Scientist: A tyrosine on our target, a MalT-like TPR region domain-containing protein from Planctomycetaceae, touches two helices of the starting 68-residue minibinder at once.

The target is: MALDSTADYELYSRRSALKLQGRFAEAIPIQQQILESAQQTGHVVDVSNAWNMLSHLFQQNGQLAEAEEAARHALTTYANGIQPQVETLATYEMKLAMILAEQRRYKEAVHFGELALEHFSPFHDPEDDFLKARASDLEMMKRHCDRLNDAAT

The starting binder is: MSVSDPLLDDYRNSPHLSPRELRFAVMLAIRRGSEEARAIVERALARNAGTNDPDFLKAAARYRRSQQ

The two are predicted to dock like this:
């Protein structure tokens, strides 16, 4: 049985309200409390989900190093869980790719973006708008990566 | 009086709900009669139809009983 579910609900609700208002710096310590609560119960999916939201808040607040670290924790926690779903794994991979691209680390971003697209593909029609959007994000990363290579030569 | 819960903004476009998040969405669907929460729950149930996660299954069962 989880701890006081009313207290958990209030934390999640308050975090979401702050996030909706763009008050990311204020939402972060609440999300850290959510993460600690999830870790105490030990449910892997609650923990990975909490890391992913923390990553998103750090990303929105411009704290890209912290965002990357949290995104990696989300990915590894979920991947090591019971019965991980490949499409959900792909969402963590794409989040990490986008954070790496924001740090201008385009070679690393392309690596995770390609993994994400490969993992999304079985769950979408080839002409799916979602898949097209993710492919467009990946092409953007590849173009930046090519420009860096050209400049180096 | 219908009041939008800020949690639904997070869940609306989420590709995956954790067991805790599903539990909160089920509560909003049942106790607050939120149609958006109901749609979110239905999508999460469809996506996880083959799951063996006991916490997910518990929340799903609570929701399904409420629909009878």
């Amino acid at each position: 049985m989880a701890l006081d579910s009313t207290a958990d609900y209030e934390l999640y609700s308050r975090r979401s309200a702050l996030k909706l208002q763009g008050r990311f710096a204020e939402a972060i310590p609440i999300q850290q409390q959510i993460l600690e609560s999830a870790q105490q119960t030990g449910h892997v999916v609650d923990v990975s989900n909490a890391w992913n939201m923390l990553s998103h808040l750090f990303q929105q607040n411009g704290q890209l190093a912290e965002a990357e670290e949290a995104a990696r924790h989300a990915l590894t926690t979920y991947a090591n869980g019971i019965q991980p779903q490949v499409e959900t794994l792909a969402t963590y991979e794409m989040k990490l790719a986008m954070i790496l691209a924001e740090q201008r680390r385009y070679k690393e971003a392309v690596h995770f973006g390609e993994l994400a697209l490969e993992h999304f593909s079985p769950f979408h029609d080839p002409e799916d708008d979602f898949l097209k959007a993710r492919a467009s994000d990946l092409e953007m990363m590849k173009r930046h990566c090519d420009r860096l290579n050209d400049a180096a030569t | 009086m219908s009041v939008s819960d800020p949690l639904l903004d997070d869940y609306r476009n989420s590709p995956h709900l954790s067991p805790r998040e599903l539990r909160f969405a089920v509560m909003l669907a049942i106790r607050r009669g939120s149609e958006e929460a109901r749609a979110i729950v239905e999508r999460a149930l469809a996506r996880n139809a083959g799951t063996n996660d006991p916490d997910f299954l518990k929340a799903a069962a609570r929701y399904r009983r409420s629909q009878q």

Colleague: Every structure and binding effect we discuss is computed, not measured. Each mutant alters the binder and is compared with the running best, initially this starting design.

Scientist: What do R47Q and D53E do?

Colleague: They are predicted to destabilize the complex. In binder helix 3, Gln47 loses arginine's hydrogen bond to target Thr88, and neighbouring Asn48 loses its bond to target Gln85. The longer Glu53, in a loop, gives up the bond to target His43. Either mutation could be responsible.

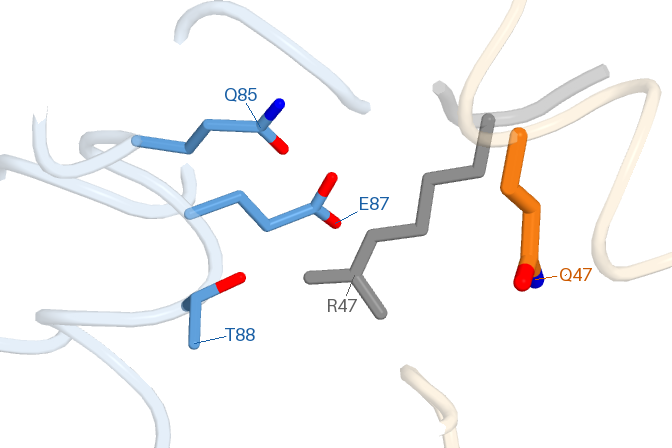
R47Q is shown with the old side chain gray, the new one orange, and target Gln85, Glu87 and Thr88 blue. The close-ups each come from a single predicted structure, whose polar contacts are dashed; the text follows the consensus of the predictions, so the two can differ.

Scientist: And P15V with D53R?

Colleague: The predicted effect is neutral. Loop residue Val15 keeps proline's contact with target Thr91 and adds Glu87, while Arg53 rests against target His43 without the hydrogen bond. Gains elsewhere, including a salt bridge from binder Arg47 to target Glu87, may compensate.

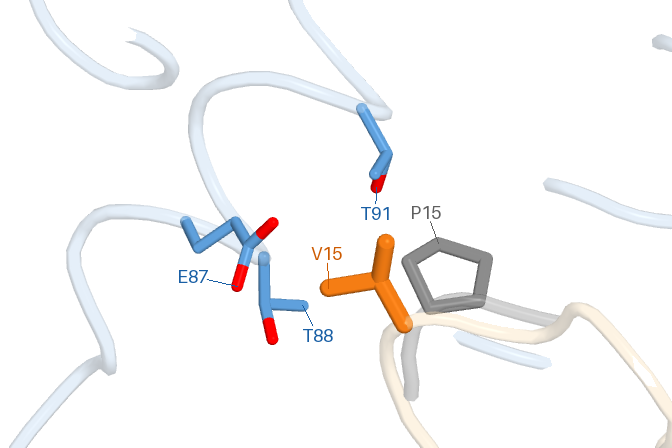
P15V is shown near target Glu87, Thr88 and Thr91.

Scientist: What about S18R and R20K?

Colleague: They are expected to hurt greatly. Binder Ser18 originally hydrogen-bonds to target Asp46, while Arg20, in helix 2, pairs with target Asp8 and bonds to Tyr12 and Ser37. The mutant cannot be placed reliably, so crowding from replacing the small serine is only a guess.

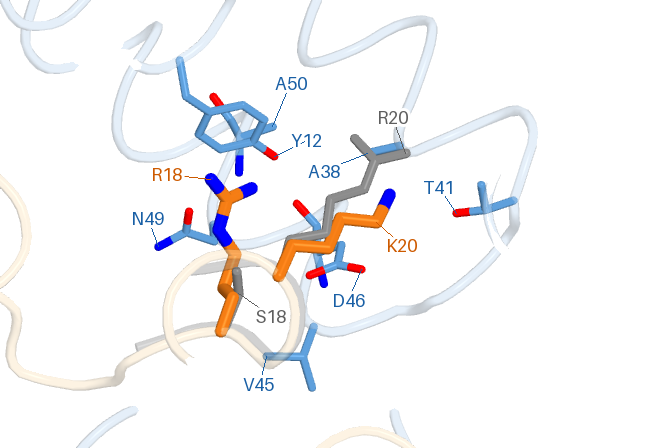
S18R and R20K are overlaid on the earlier pose, near target Tyr12, Val45 and Asp46.

Scientist: Suppose those positions take S18Q and R20E.

Colleague: The predicted effect is strongly negative, again with no dependable binding geometry. Glutamate could be repelled by target Asp8 and Asp46, but both mutants also enlarge binder Ser18, so the causes remain entangled.

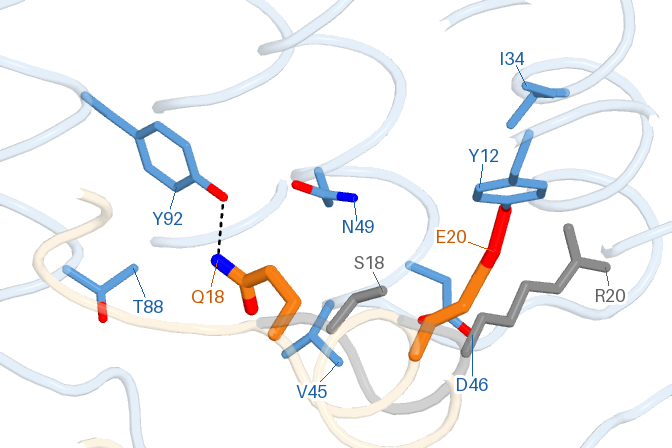
S18Q and R20E appear with target Tyr12, Asp46 and Asn49.

Scientist: How do P6Y and D9Y fare?

Colleague: Predicted stability stays about level. In binder helix 1, the tyrosine replacing Pro6 still touches target Ser16 and Ala17 and adds Leu20, which position 9 contacts before and after. Binder Asp5 loses its hydrogen bond to target Tyr9, perhaps offsetting the added packing.

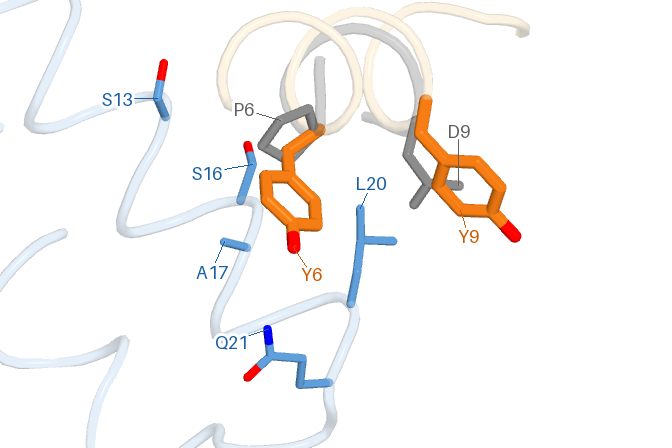
P6Y and D9Y are shown with target Ser16, Ala17 and Leu20.

Scientist: What happens with D5Q and R20H?

Colleague: They are expected to hurt. Loop residue Gln5 drops the hydrogen bond to target Tyr9. His20 still touches target Tyr12 and bonds to Asp46 through its backbone, but loses arginine's links to target Asp8 and Ser37. Losses at either position might explain it.

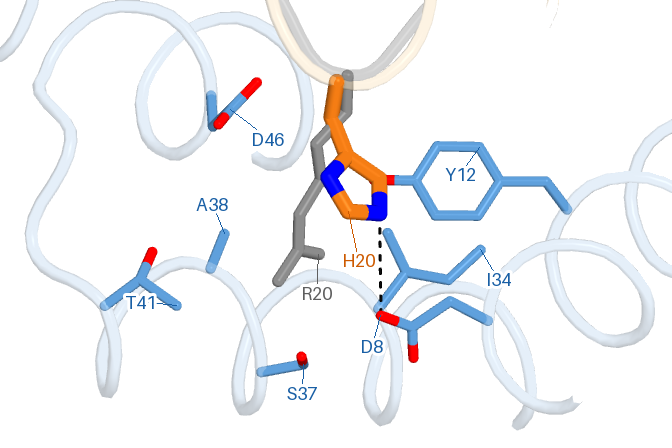
R20H is shown among target Asp8, Tyr12, Ser37 and Asp46.

Scientist: And E21R with D55L?

Colleague: That pair is predicted to destabilize the complex severely. Originally, Glu21 in binder helix 2 hydrogen-bonds to target Asn49, and Asp55 in helix 4 touches target His43. Reversing the charge at 21 may be disruptive, but the mutant's placement is too uncertain to tell.

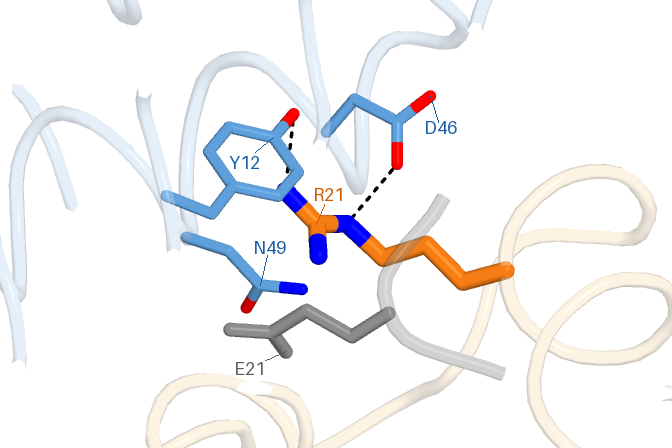
E21R appears with target Tyr12, Asp46 and Asn49.

Scientist: What comes of D10N and M27F?

Colleague: A large negative effect is predicted, and the new contacts are unresolved. Asp10, in binder helix 1, forms salt bridges with target Arg15 and Lys19, which neutral asparagine cannot do. That is a plausible cause, though in helix 2 a rigid phenylalanine also replaces the flexible methionine touching target Tyr9.

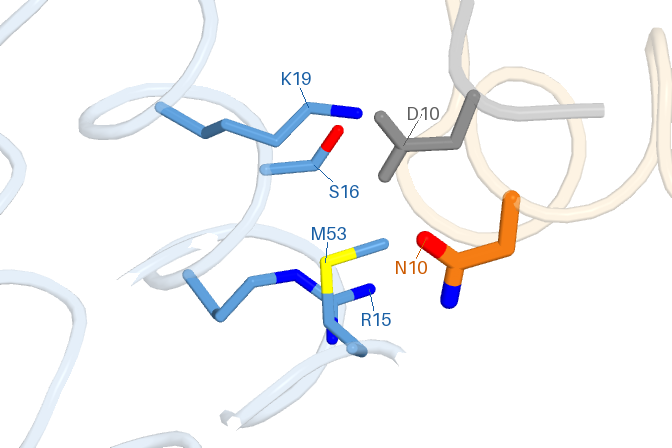
D10N is shown with target Arg15, Ser16 and Lys19.

Scientist: How about L7R and G50N?

Colleague: The predicted effect is negative. In binder helix 1, Arg7 keeps leucine's contacts with target Tyr9 and Tyr12 but loses Ser13, and binder residues 18 to 20 shed some contacts. Loop residue Asn50 gains a backbone hydrogen bond to target Gln83. Possibly the aromatic patch prefers an uncharged partner.

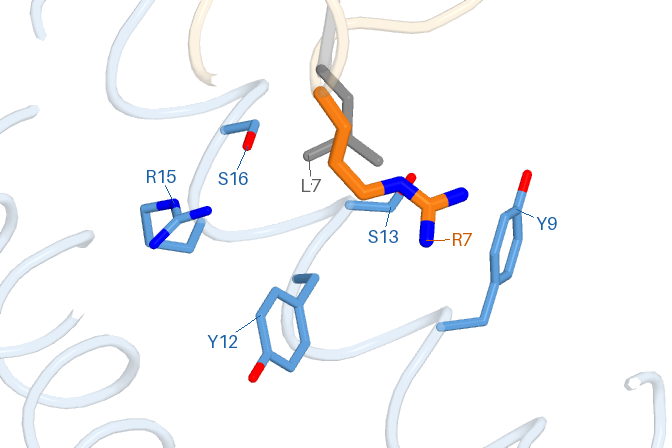
L7R appears beside target Tyr9, Tyr12 and Ser13.

Scientist: What do L7M and H16F do?

Colleague: They are predicted to stabilize the complex, and this mutant becomes the running best. Met7 retains leucine's contacts. Loop residue Phe16 keeps target Thr88 and exchanges Val45 for Tyr92, while binder Arg47 gains a salt bridge to target Glu87. A nonpolar ring meeting a tyrosine is an appealing explanation, but neither mutation is tested alone.

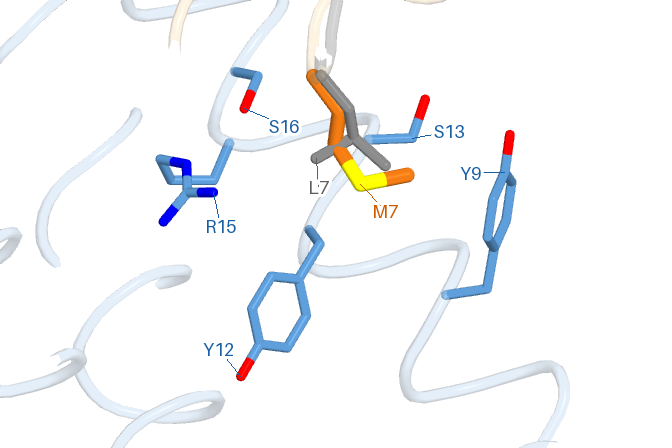
L7M appears beside target Tyr9, Tyr12 and Ser13.

Scientist: From there, what about V3R and N48S?

Colleague: They are expected to make little difference. Neither binder position, in a loop and helix 3 respectively, holds a lasting target contact before or after.

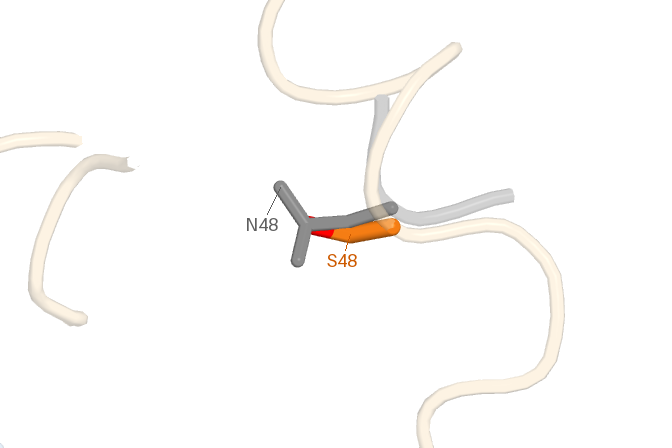
N48S is shown with no target residue close enough to draw.

Scientist: And V3R with D53S?

Colleague: This pair is expected to hurt badly. Arg3 still makes no lasting contact, and Ser53 touches target His43 without aspartate's hydrogen bond. Binder Asp5 and Pro6 also lose contacts. Since V3R is tolerated alongside N48S, suspicion falls on D53S, yet the D53R mutant loses the same bond without penalty. The contacts don't fully explain so large a drop.

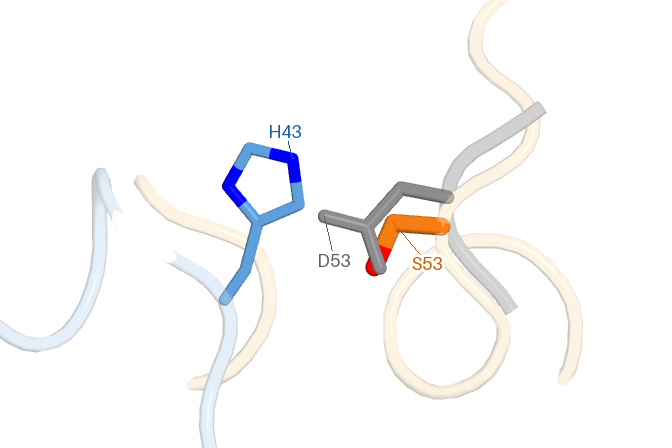
D53S is shown near target His43, with the old binder overlaid on the new pose.

Scientist: What follows from D10A and R47F?

Colleague: They are predicted to destabilize the complex greatly. Ala10 loses the salt bridges to target Arg15 and Lys19 and the hydrogen bond to Ser16. Phe47 lies against target Glu87 and Thr88 but cannot pair charges. Both mutants that neutralize binder Asp10 fare very poorly, suggesting its charge matters, although neither isolates it.

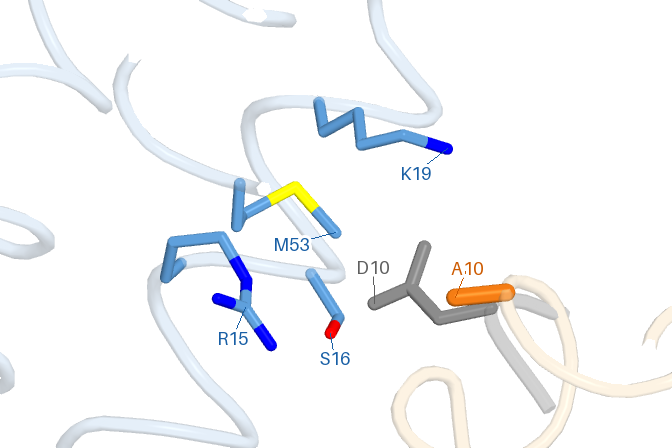
D10A is shown with target Arg15, Lys19 and Met53.

Scientist: How do S4D and D55L fare?

Colleague: The predicted effect is positive, so both join the running best. Binder loop position 4 has no lasting target contact either way, and Leu55 touches target His43 as aspartate does, so the contacts leave the gain unexplained. It does point toward E21R as the trouble in the earlier D55L mutant.

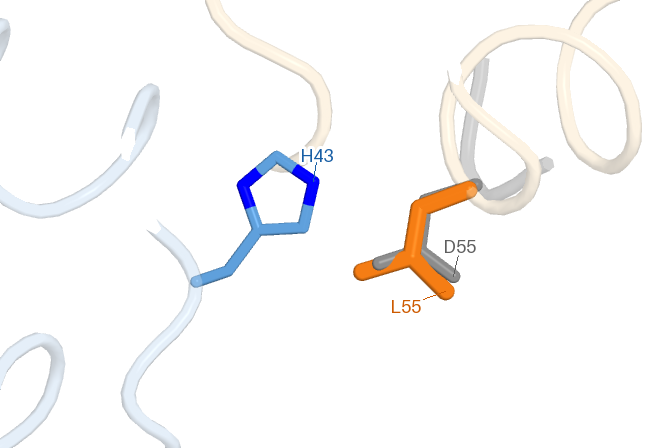
D55L appears next to target His43.

Scientist: What about M7L with F24I?

Colleague: Predicted stability is essentially unchanged. Leu7 keeps methionine's partners and adds target Ser16. In binder helix 2, Ile24 covers target Asp8, Tyr9 and Tyr12 as phenylalanine does. Hydrophobic bulk may be enough here, without a ring.

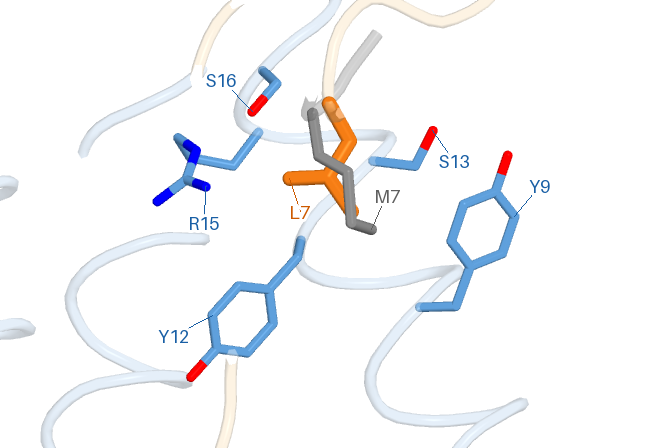
M7L is shown with target Tyr9, Tyr12 and Ser16.

Scientist: And P15T with R20T?

Colleague: They are expected neither to help nor to hurt. Thr20 gives up salt bridges to target Asp8 and Asp46 and the links to Ser37, but still touches Tyr12 and hydrogen-bonds to Asp46 through both backbone and side chain. Thr15 gains a hydrogen bond to target Thr91. These hydroxyl bonds may make up for the missing arginine.

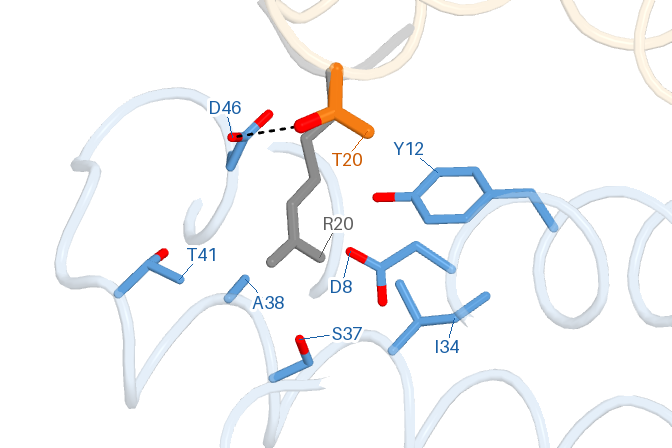
R20T is shown among target Asp8, Tyr12, Ser37 and Asp46.

Scientist: What happens with D5F and P6S?

Colleague: The predicted effect is negative. Phe5 loses the hydrogen bonds that aspartate now makes to target Tyr9 and Ser13, while Ser6 keeps proline's contacts with target Ser16 and Ala17. The lost bonds may be the cost, or proline's rigidity may help start helix 1.

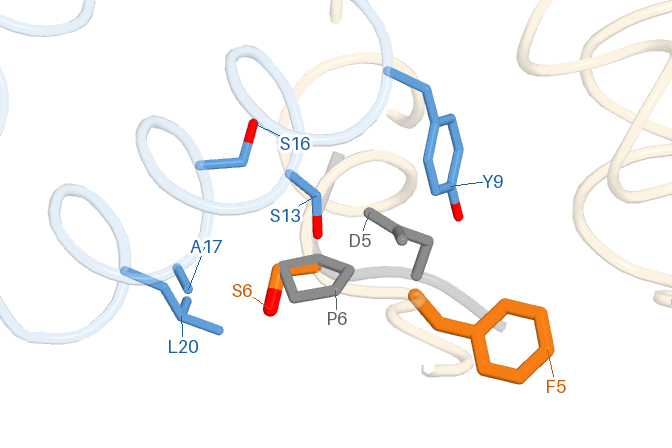
D5F and P6S appear with target Tyr9, Ser13, Ser16 and Ala17.

Scientist: How about R31N and R62K?

Colleague: No appreciable change is predicted. These positions, in binder helices 2 and 4, make no persistent target contact with old or new side chains.

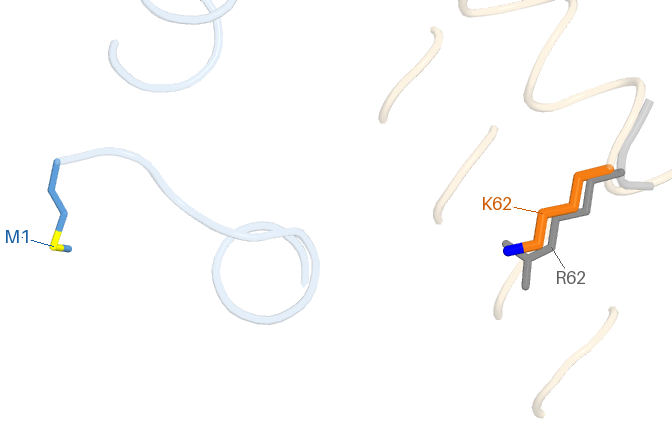
R62K is shown with target Met1.

Scientist: Which design comes out best overall?

Colleague: The one carrying S4D, L7M, H16F and D55L, which is predicted to form a more stable complex than the start, with a confidently modelled interface.

Its sequence is: MSVDDPMLDDYRNSPFLSPRELRFAVMLAIRRGSEEARAIVERALARNAGTNDPLFLKAAARYRRSQQ

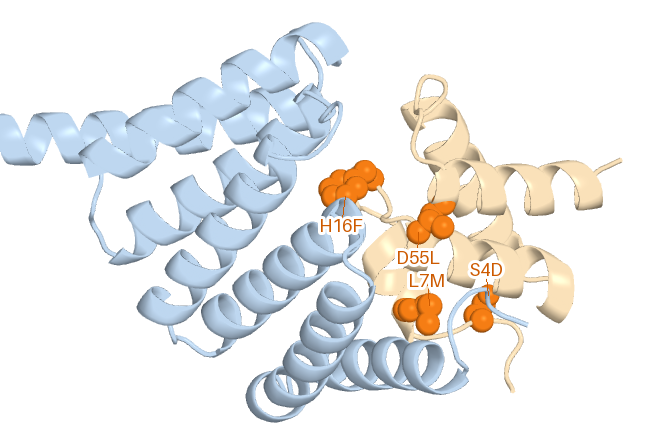
The whole final complex shows the target pale blue, the binder pale orange, and side chains that differ from the start as orange spheres.

Scientist: So what does this target want from a binder?

Colleague: The predictions favor an acid at binder position 10, facing target Arg15 and Lys19, and hydrophobic side chains over target Tyr9 and Tyr12: methionine or leucine at 7, phenylalanine or isoleucine at 24. They also favor the mutants that set Phe16 against target Tyr92 and combine Asp4 with Leu55, the leucine lying on target His43.

Around target Asp46, they favor a small serine at binder position 18 and a hydrogen-bond donor at 20, either arginine or, alongside Thr15, threonine. Polar links worth keeping run from binder Asp5, Glu21, Arg47 and Asp53 to target Tyr9, Asn49, Glu87 and His43, respectively.

On the binder, they argue against neutralizing 10, enlarging 18, or placing arginine at 7 or 21, glutamate at 20 or serine at 53. Because the mutations come in pairs, each single-position preference remains an inference.